The target is the Helicobacter ATP-dependent Clp protease adapter protein ClpS: MAMALTSSQEMTLTKISEPIMASVIILNDDYTPMDFVINILMSVFEKNQDQATQIMLEVHHKGSGVCGIYPYDIAELKLQIAREKTKTAQLPLQLELQIL

The starting binder is a nanobody: EVQLVESGGGLVQPGGSLRLSCAASGFTISSSFMSWVRQAPGKGLEWVADIFAGTPVTYYVDSVKGRFTISRDNAKKSLYLQMNSLRAEDTAVYYCAREIDPYLWSRDNFHRGQGTLVTVSS

Computed backbone of the complex, before any changes:
């Protein structure tokens, strides 16, 4: 995208900004069932079954994994939905938001 | 009674290949979360490859990705690890492992066999 005009110029300059992007991160724990994590990844983060299983295995091995990358508003909404599902299931699953 | 018996280890030169086998009994391998785990001399356990229960989905640690392939044969009740382009750092005892509790992080509750030694050396 082109820079805006330069007259009074700093007053008329339009800085074109891209949306702030964020990752939603899932953290491992000793109690959350693997199937629950797969379900969250599919239902909230719109992964297919193979993608969700792959992310779950990464969390299992590395301690964390990326659920998805979204514009900040959308990432925050998905985080809240995942947290509510986790609370309803009475599980200790932790999720975080990481601004990119 | 669960039994896992690993075989196929040996001495191989760098760049070589080996195929490890694991004979499984006492459980249904097709519906089990199965792994290959290795222990290099003086180091802890490292999960190197997984195959998830009831699916063909696999996971590999970055250091073996593209070189190792985990597979299972349900009819033969066997798990395999095909290891290609072997390197000195792949030297380890390799264990076939079955996850007992399918929780998100459960590294202390698994069955394994006695292991098979792989030595990669000139």
């Amino acid at each position: 995208m082109a820079m805006a005009l330069t007259s009074s110029q700093e007053m008329t300059l339009t800085k074109i900004s891209e949306p702030i992007m964020a990752s939603v991160i899932i953290l491992n724990d000793d109690y959350t069932p693997m199937d629950f994590v797969i379900n969250i990844l599919m239902s909230v983060f719109e992964k297919n079954q193979d993608q969700a299983t792959q992310i779950m295995l990464e969390v299992h091995h590395k301690g964390s994994g990326v659920c998805g990358i979204y514009p900040y508003d959308i990432a925050e909404l998905k985080l809240q939905i995942a947290r509510e599902k986790t609370k309803t299931a009475q599980l200790p699953l932790q999720l975080e938001l990481q601004i990119l | 009674e669960v039994q896992l018996v690993e075989s196929g280890g040996g001495l191989v030169q760098p760049g070589g290949s080996l195929r490890l086998s694991c004979a499984a009994s006492g459980f249904t391998i097709s519906s089990s979360f199965m792994s290959w785990v290795r222990q290099a001399p003086g180091k802890g356990l490292e999960w190197v490859a997984d195959i998830f229960a009831g699916t063909p989905v696999t996971y590999y640690v970055d250091s073996v990705k593209g070189r190792f392939t985990i597979s299972r044969d349900n009819a033969k009740k066997s798990l395999y690890l095909q290891m290609n382009s072997l390197r000195a750092e792949d030297t380890a005892v390799y264990y076939c492992a079955r996850e007992i509790d399918p929780y998100l992080w459960s590294r202390d509750n698994f069955h394994r066999g006695q292991g098979t030694l792989v030595t990669v050396s000139s």

The site on ClpS comprises a loop from Asn28 to Pro33 and helical stretches bearing the nonpolar Met34, Val37, Ile38, Met56, Leu57 and Val59, followed by His60, His61 and Lys62. The nanobody's CDR3 lies along the loop, while CDR1, CDR2 and nearby framework residues meet the helices. Numbering is sequential along each chain, with no antibody scheme applied. All structures and binding effects are computational predictions, and none is measured. Each candidate makes one or more swaps in the running best, which at first is the starting nanobody.

If L104D is made, binding to the target is likely to be poorer. The binder's Leu104 rests against target Asn28, Thr32, Val37 and Val59, and its backbone hydrogen-bonds to Thr32 and His60. The aspartate variant cannot be placed reliably, plausibly because a charge is costly to bury between valines.

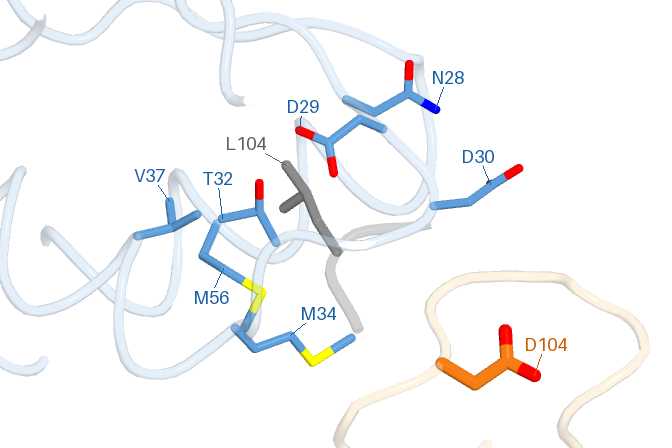
L104D overlaid on the earlier pose, with the old side chain gray, the new one orange, and target residues including Thr32 and Val37 blue. The close-ups each come from a single predicted structure, whose polar contacts are dashed; the description keeps to bonds found in a majority of the models.

Y59M, when placed in the running best, is predicted to leave binding about where it was. Methionine keeps the tyrosine's contacts with target Leu57 and Glu58 and trades His61 for Lys62, while binder Trp47 gains a hydrogen bond to that histidine. These changes may offset one another, and the binder retains Tyr59.

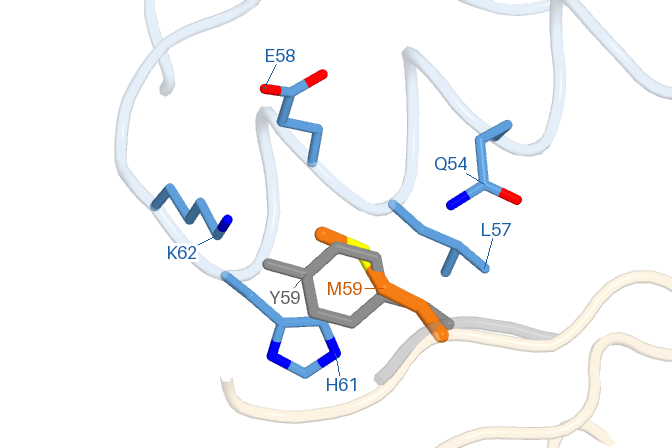
Y59M beside target Leu57, Glu58, His61 and Lys62.

Predicted affinity following P102W/L104K turns out lower. Binder Pro102 and Leu104 originally pair their backbones with target Met34 and Thr32, respectively, and the candidate has no dependable pose. Lysine in a largely nonpolar recess is a reasonable suspect, although the tryptophan may contribute.

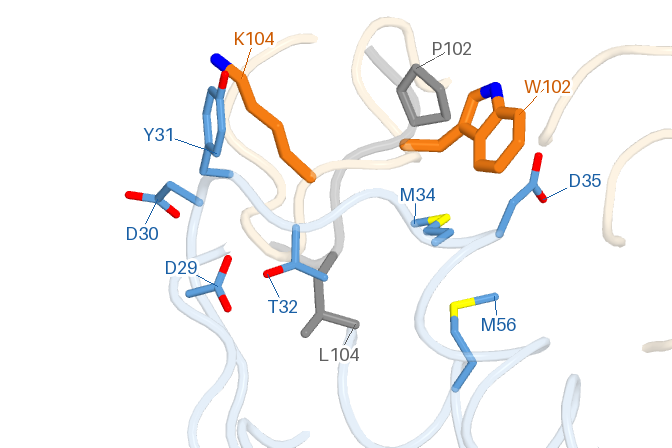
P102W/L104K overlaid on the earlier pose, near target Thr32, Met34 and Met56.

If T58M is made, binding is expected to weaken. Binder Thr58 only grazes target Gln54 and Leu57, so its contacts do not explain why the placement becomes uncertain with methionine.

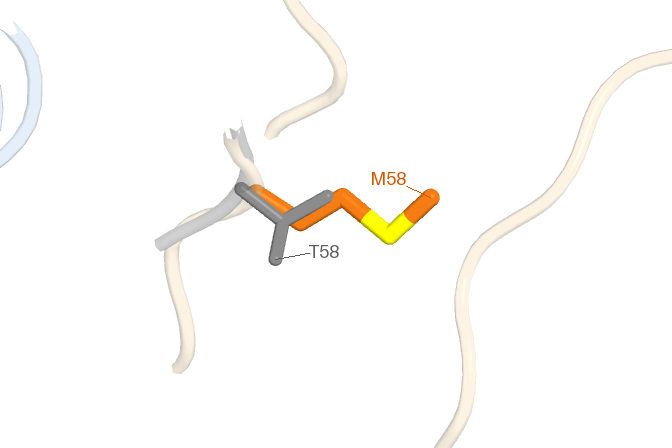
T58M, with no target residue near enough to be drawn.

V57L/L104W shifts modelled binding unfavorably. Binder Val57 lies against target Asp50 and Thr53, and Leu104 already reaches the target's two valines. Enlarging both leaves no convincing complex, which suggests crowding at one position or both.

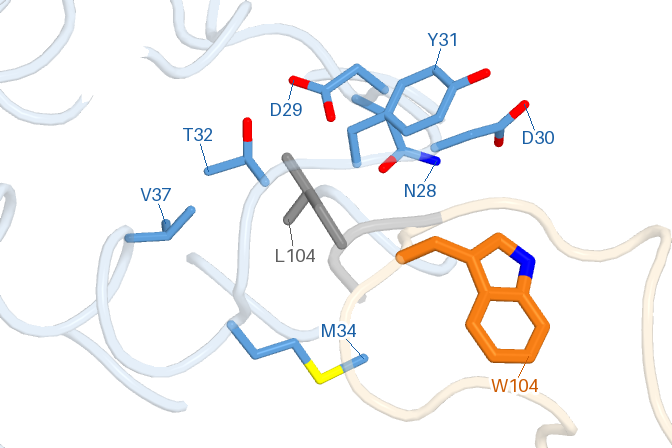
L104W among target Asn28, Thr32, Met34 and Val37.

Computed affinity following V57A/Y103F is lower. Alanine shortens the side chain that meets target Asp50 and Thr53, and phenylalanine removes the hydroxyl from a ring lying on target Tyr31 and Pro33. The resulting pose is uncertain, and either loss could be responsible.

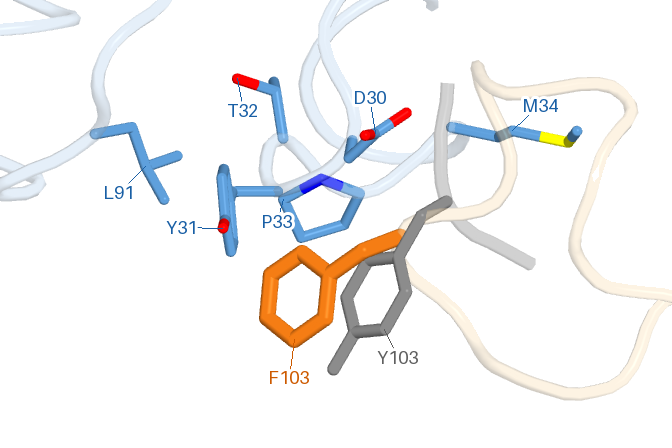
Y103F near target Tyr31, Thr32 and Pro33.

With Y103W/S106L, binding is likely to be poorer. The swaps enlarge both the ring on target Tyr31 and Pro33 and a serine that only brushes target His60. No trustworthy arrangement emerges, perhaps because CDR3 cannot accommodate the added bulk.

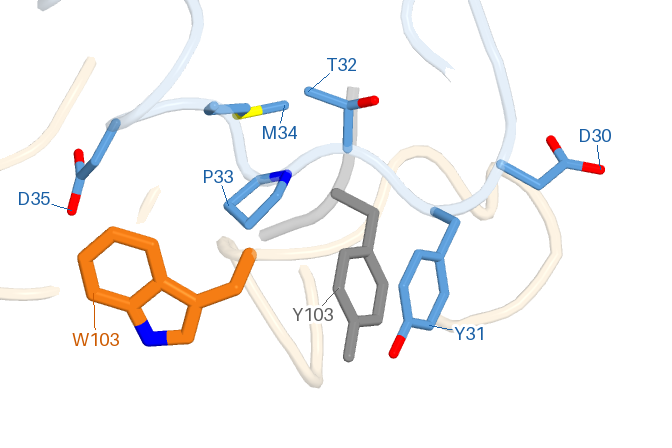
Y103W from Y103W/S106L, overlaid on the earlier pose near target Tyr31 and Pro33.

Y59H/W105L, placed in the running best, moves predicted binding unfavorably. Binder Tyr59 and Trp105 both touch target His61, and the tryptophan also meets target Asn28 and His60 and pairs its backbone with Asp29. Replacing both leaves the pose unresolved, and their effects cannot be separated.

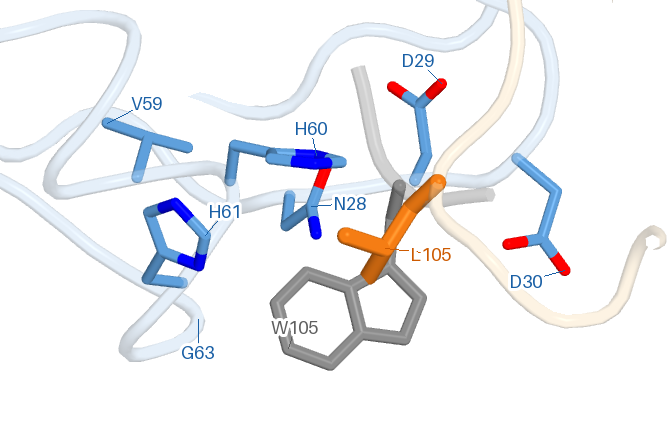
W105L near target Asn28, Asp29, His60 and His61.

Modelled affinity following Y103W alone turns out lower. The tyrosine's fit on target Tyr31 and Pro33 again gives way to an uncertain placement. This swap is therefore unfavorable even without S106L, possibly because the larger indole fits poorly along the target loop.

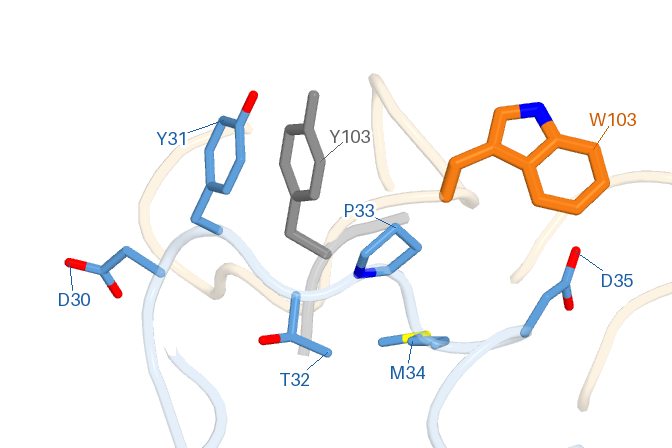
Y103W alone, overlaid on the earlier pose near target Tyr31 and Pro33.

If F52W/P102E is made, binding is likely to be better. Binder Trp52 keeps the phenylalanine's contacts with target Met34, Ile38, Thr53 and Met56, though not Leu57 in this model, and binder Glu102 preserves the backbone bond to Met34. A broader ring may cover this nonpolar patch more fully, but neither swap is tested alone. The candidate becomes the running best.

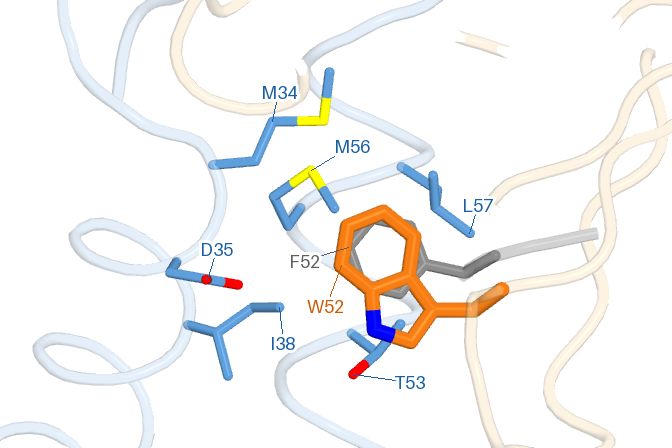
F52W against target Met34, Ile38, Thr53 and Met56.

D50F/R107K shifts predicted binding sharply for the worse. In the running best, binder Asp50 hydrogen-bonds to target His61, and binder Arg107 to both His60 and His61. Phenylalanine cannot make such a side-chain bond and lysine offers fewer bonding geometries, so disruption of this polar network may explain the lack of a reliable pose.

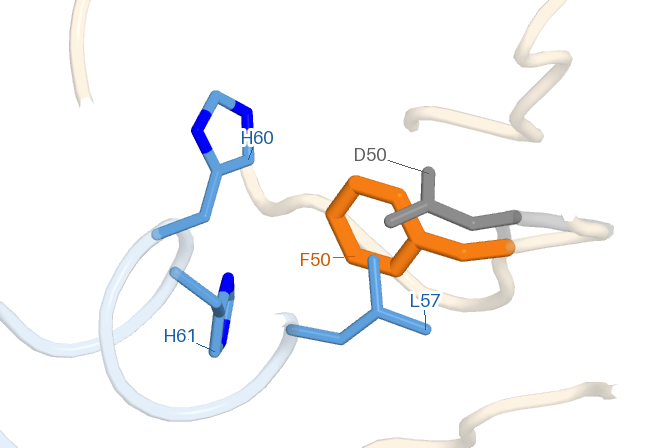
D50F near target Leu57, His60 and His61.

Computed affinity following F33V/E102I is far lower. Binder Phe33 covers target Met34 and Leu57, while Glu102 bonds to the backbone of that methionine. The candidate has no settled placement. Valine may be too short to reach the patch, or the branched isoleucine may distort CDR3.

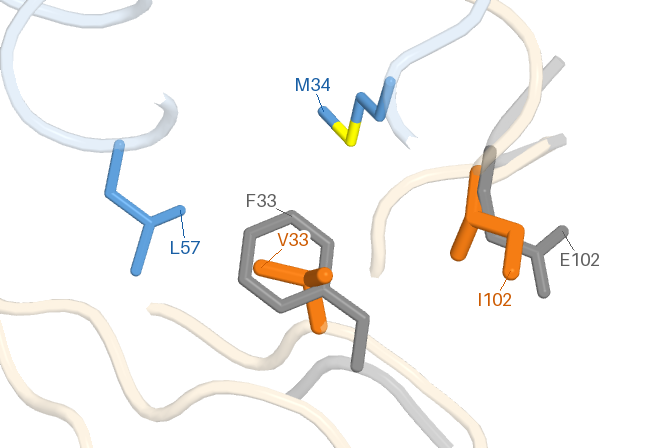
F33V/E102I beside target Met34 and Leu57.

If W105G is made, binding is likely to be far better. The tryptophan's contacts with target Asn28 and His60 disappear, and glycine forms a backbone hydrogen bond with target Asp29, as the starting nanobody does. Its flexibility may let CDR3 settle more closely along the target loop. The swap is carried forward.

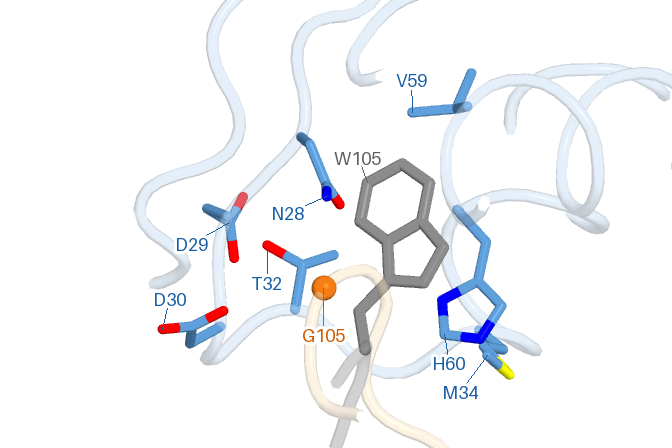
W105G near target Asn28, Asp29 and His60.

Y103R/L104I, when placed in the running best, favorably shifts modelled binding. Binder Arg103 keeps target Tyr31 and exchanges Thr32 and Pro33 for Asp30, whose charge may suit it, although no salt bridge is seen. Binder Ile104 retains the leucine's contacts, adding target His60 and a backbone bond to Asp30. Both swaps are kept, with their separate contributions unknown.

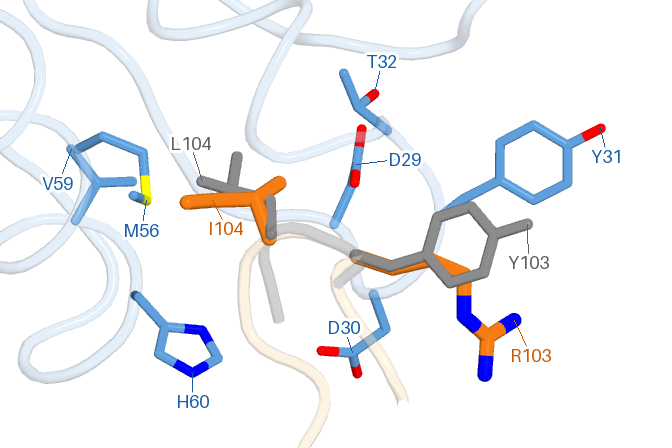
Y103R/L104I among target Asp30, Tyr31, Thr32, Val59 and His60.

Predicted affinity following W52M/S106D turns out much lower. Binder Met52 still touches target Thr53, Met56 and Leu57 but loses the tryptophan's reach to Met34 and Ile38. Binder Asp106 keeps the serine's backbone bond to target Asp30 but no longer rests against it. Elsewhere some contacts form and others lapse, including the bond from binder Arg107 to target His60. Reduced nonpolar coverage and repulsion between the aspartates are both plausible causes.

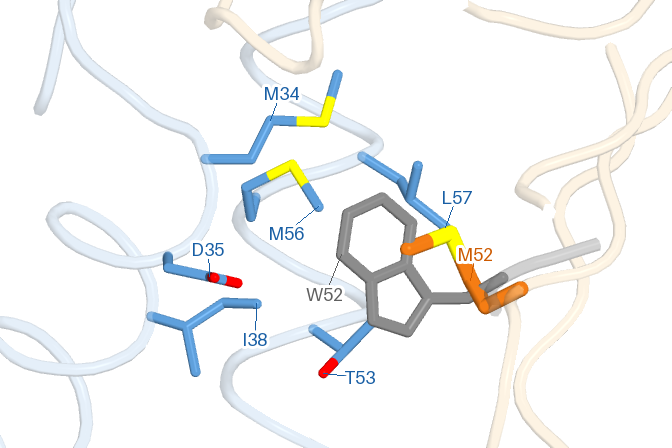
W52M near target Met34, Ile38, Thr53 and Met56.

If R103H/G105H is made, binding is expected to be far poorer. Both histidines touch more of the target loop, and they hydrogen-bond to the backbone of its Tyr31 and Asp29, respectively. However, binder Ile104 and Ser106 lose their backbone bonds to target Asp30, which suggests that main-chain alignment matters more here than added side-chain contact.

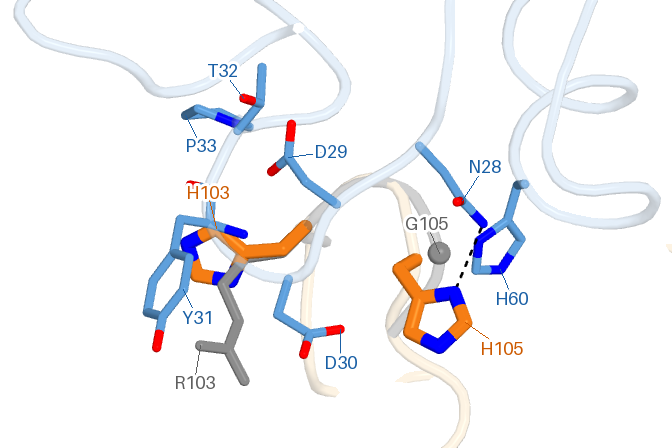
R103H/G105H along target Asn28 to Pro33.

A53R/E99I shifts computed binding favorably. Binder Ala53 has no lasting partner, whereas Arg53 forms a salt bridge with target Asp35. Position 99 makes no consistent target contact before or after. Binder Trp47 and Glu102 gain packing on target His61 and Met34, while binder Phe33 and Arg107 lose theirs on target His60. The salt bridge is the most visible explanation, though Ile99 could act indirectly, and both swaps are kept.

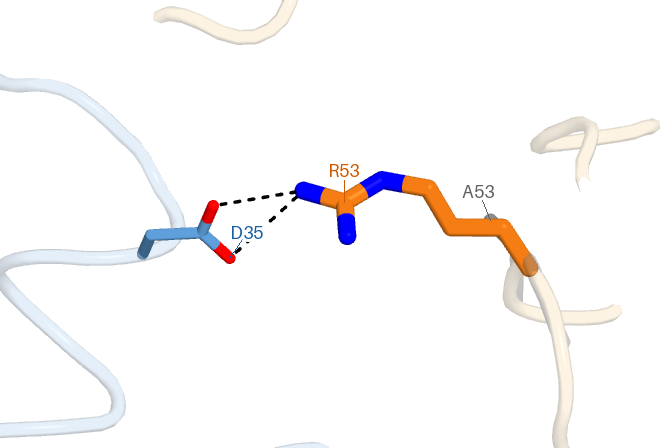
A53R beside target Asp35.

This last candidate is the best overall. It carries F52W/A53R/E99I/P102E/Y103R/L104I/W105G, has a confidently modelled interface, and is predicted to bind far better than the starting nanobody. Its sequence is: EVQLVESGGGLVQPGGSLRLSCAASGFTISSSFMSWVRQAPGKGLEWVADIWRGTPVTYYVDSVKGRFTISRDNAKKSLYLQMNSLRAEDTAVYYCARIIDERIGSRDNFHRGQGTLVTVSS

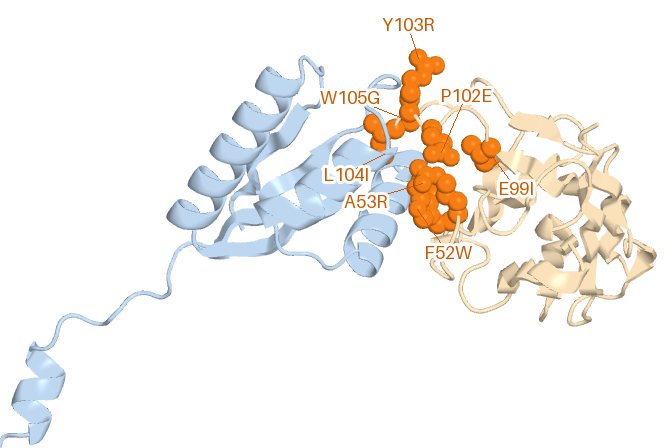
The final complex, with the target pale blue, the binder pale orange, and side chains that differ from the start as orange spheres.

Against ClpS, the predictions favor a binder whose CDR3 backbone pairs with target Asp29, Asp30, Thr32 and Met34. This calls for an aliphatic residue such as isoleucine at binder position 104, reaching target Val37, Met56 and Val59, and for glycine at 105, the only gain traced to a single swap. On the helices, they favor aromatic binder residues, Phe33 and Trp52, over the patch around target Met34. Polar partners complete the interface, with binder Arg53 at target Asp35, Arg103 beside target Tyr31, and binder Asp50 and Arg107 at target His61.

The predictions disfavor tryptophan at binder position 103, methionine at 58 and aspartate at 104. Less certainly, because the swaps come in pairs, they also argue against lysine or tryptophan at 104, smaller nonaromatic residues at 33 and 52, an acid at 106, and changes that disturb the hydrogen bonds to target Asp30 or His61.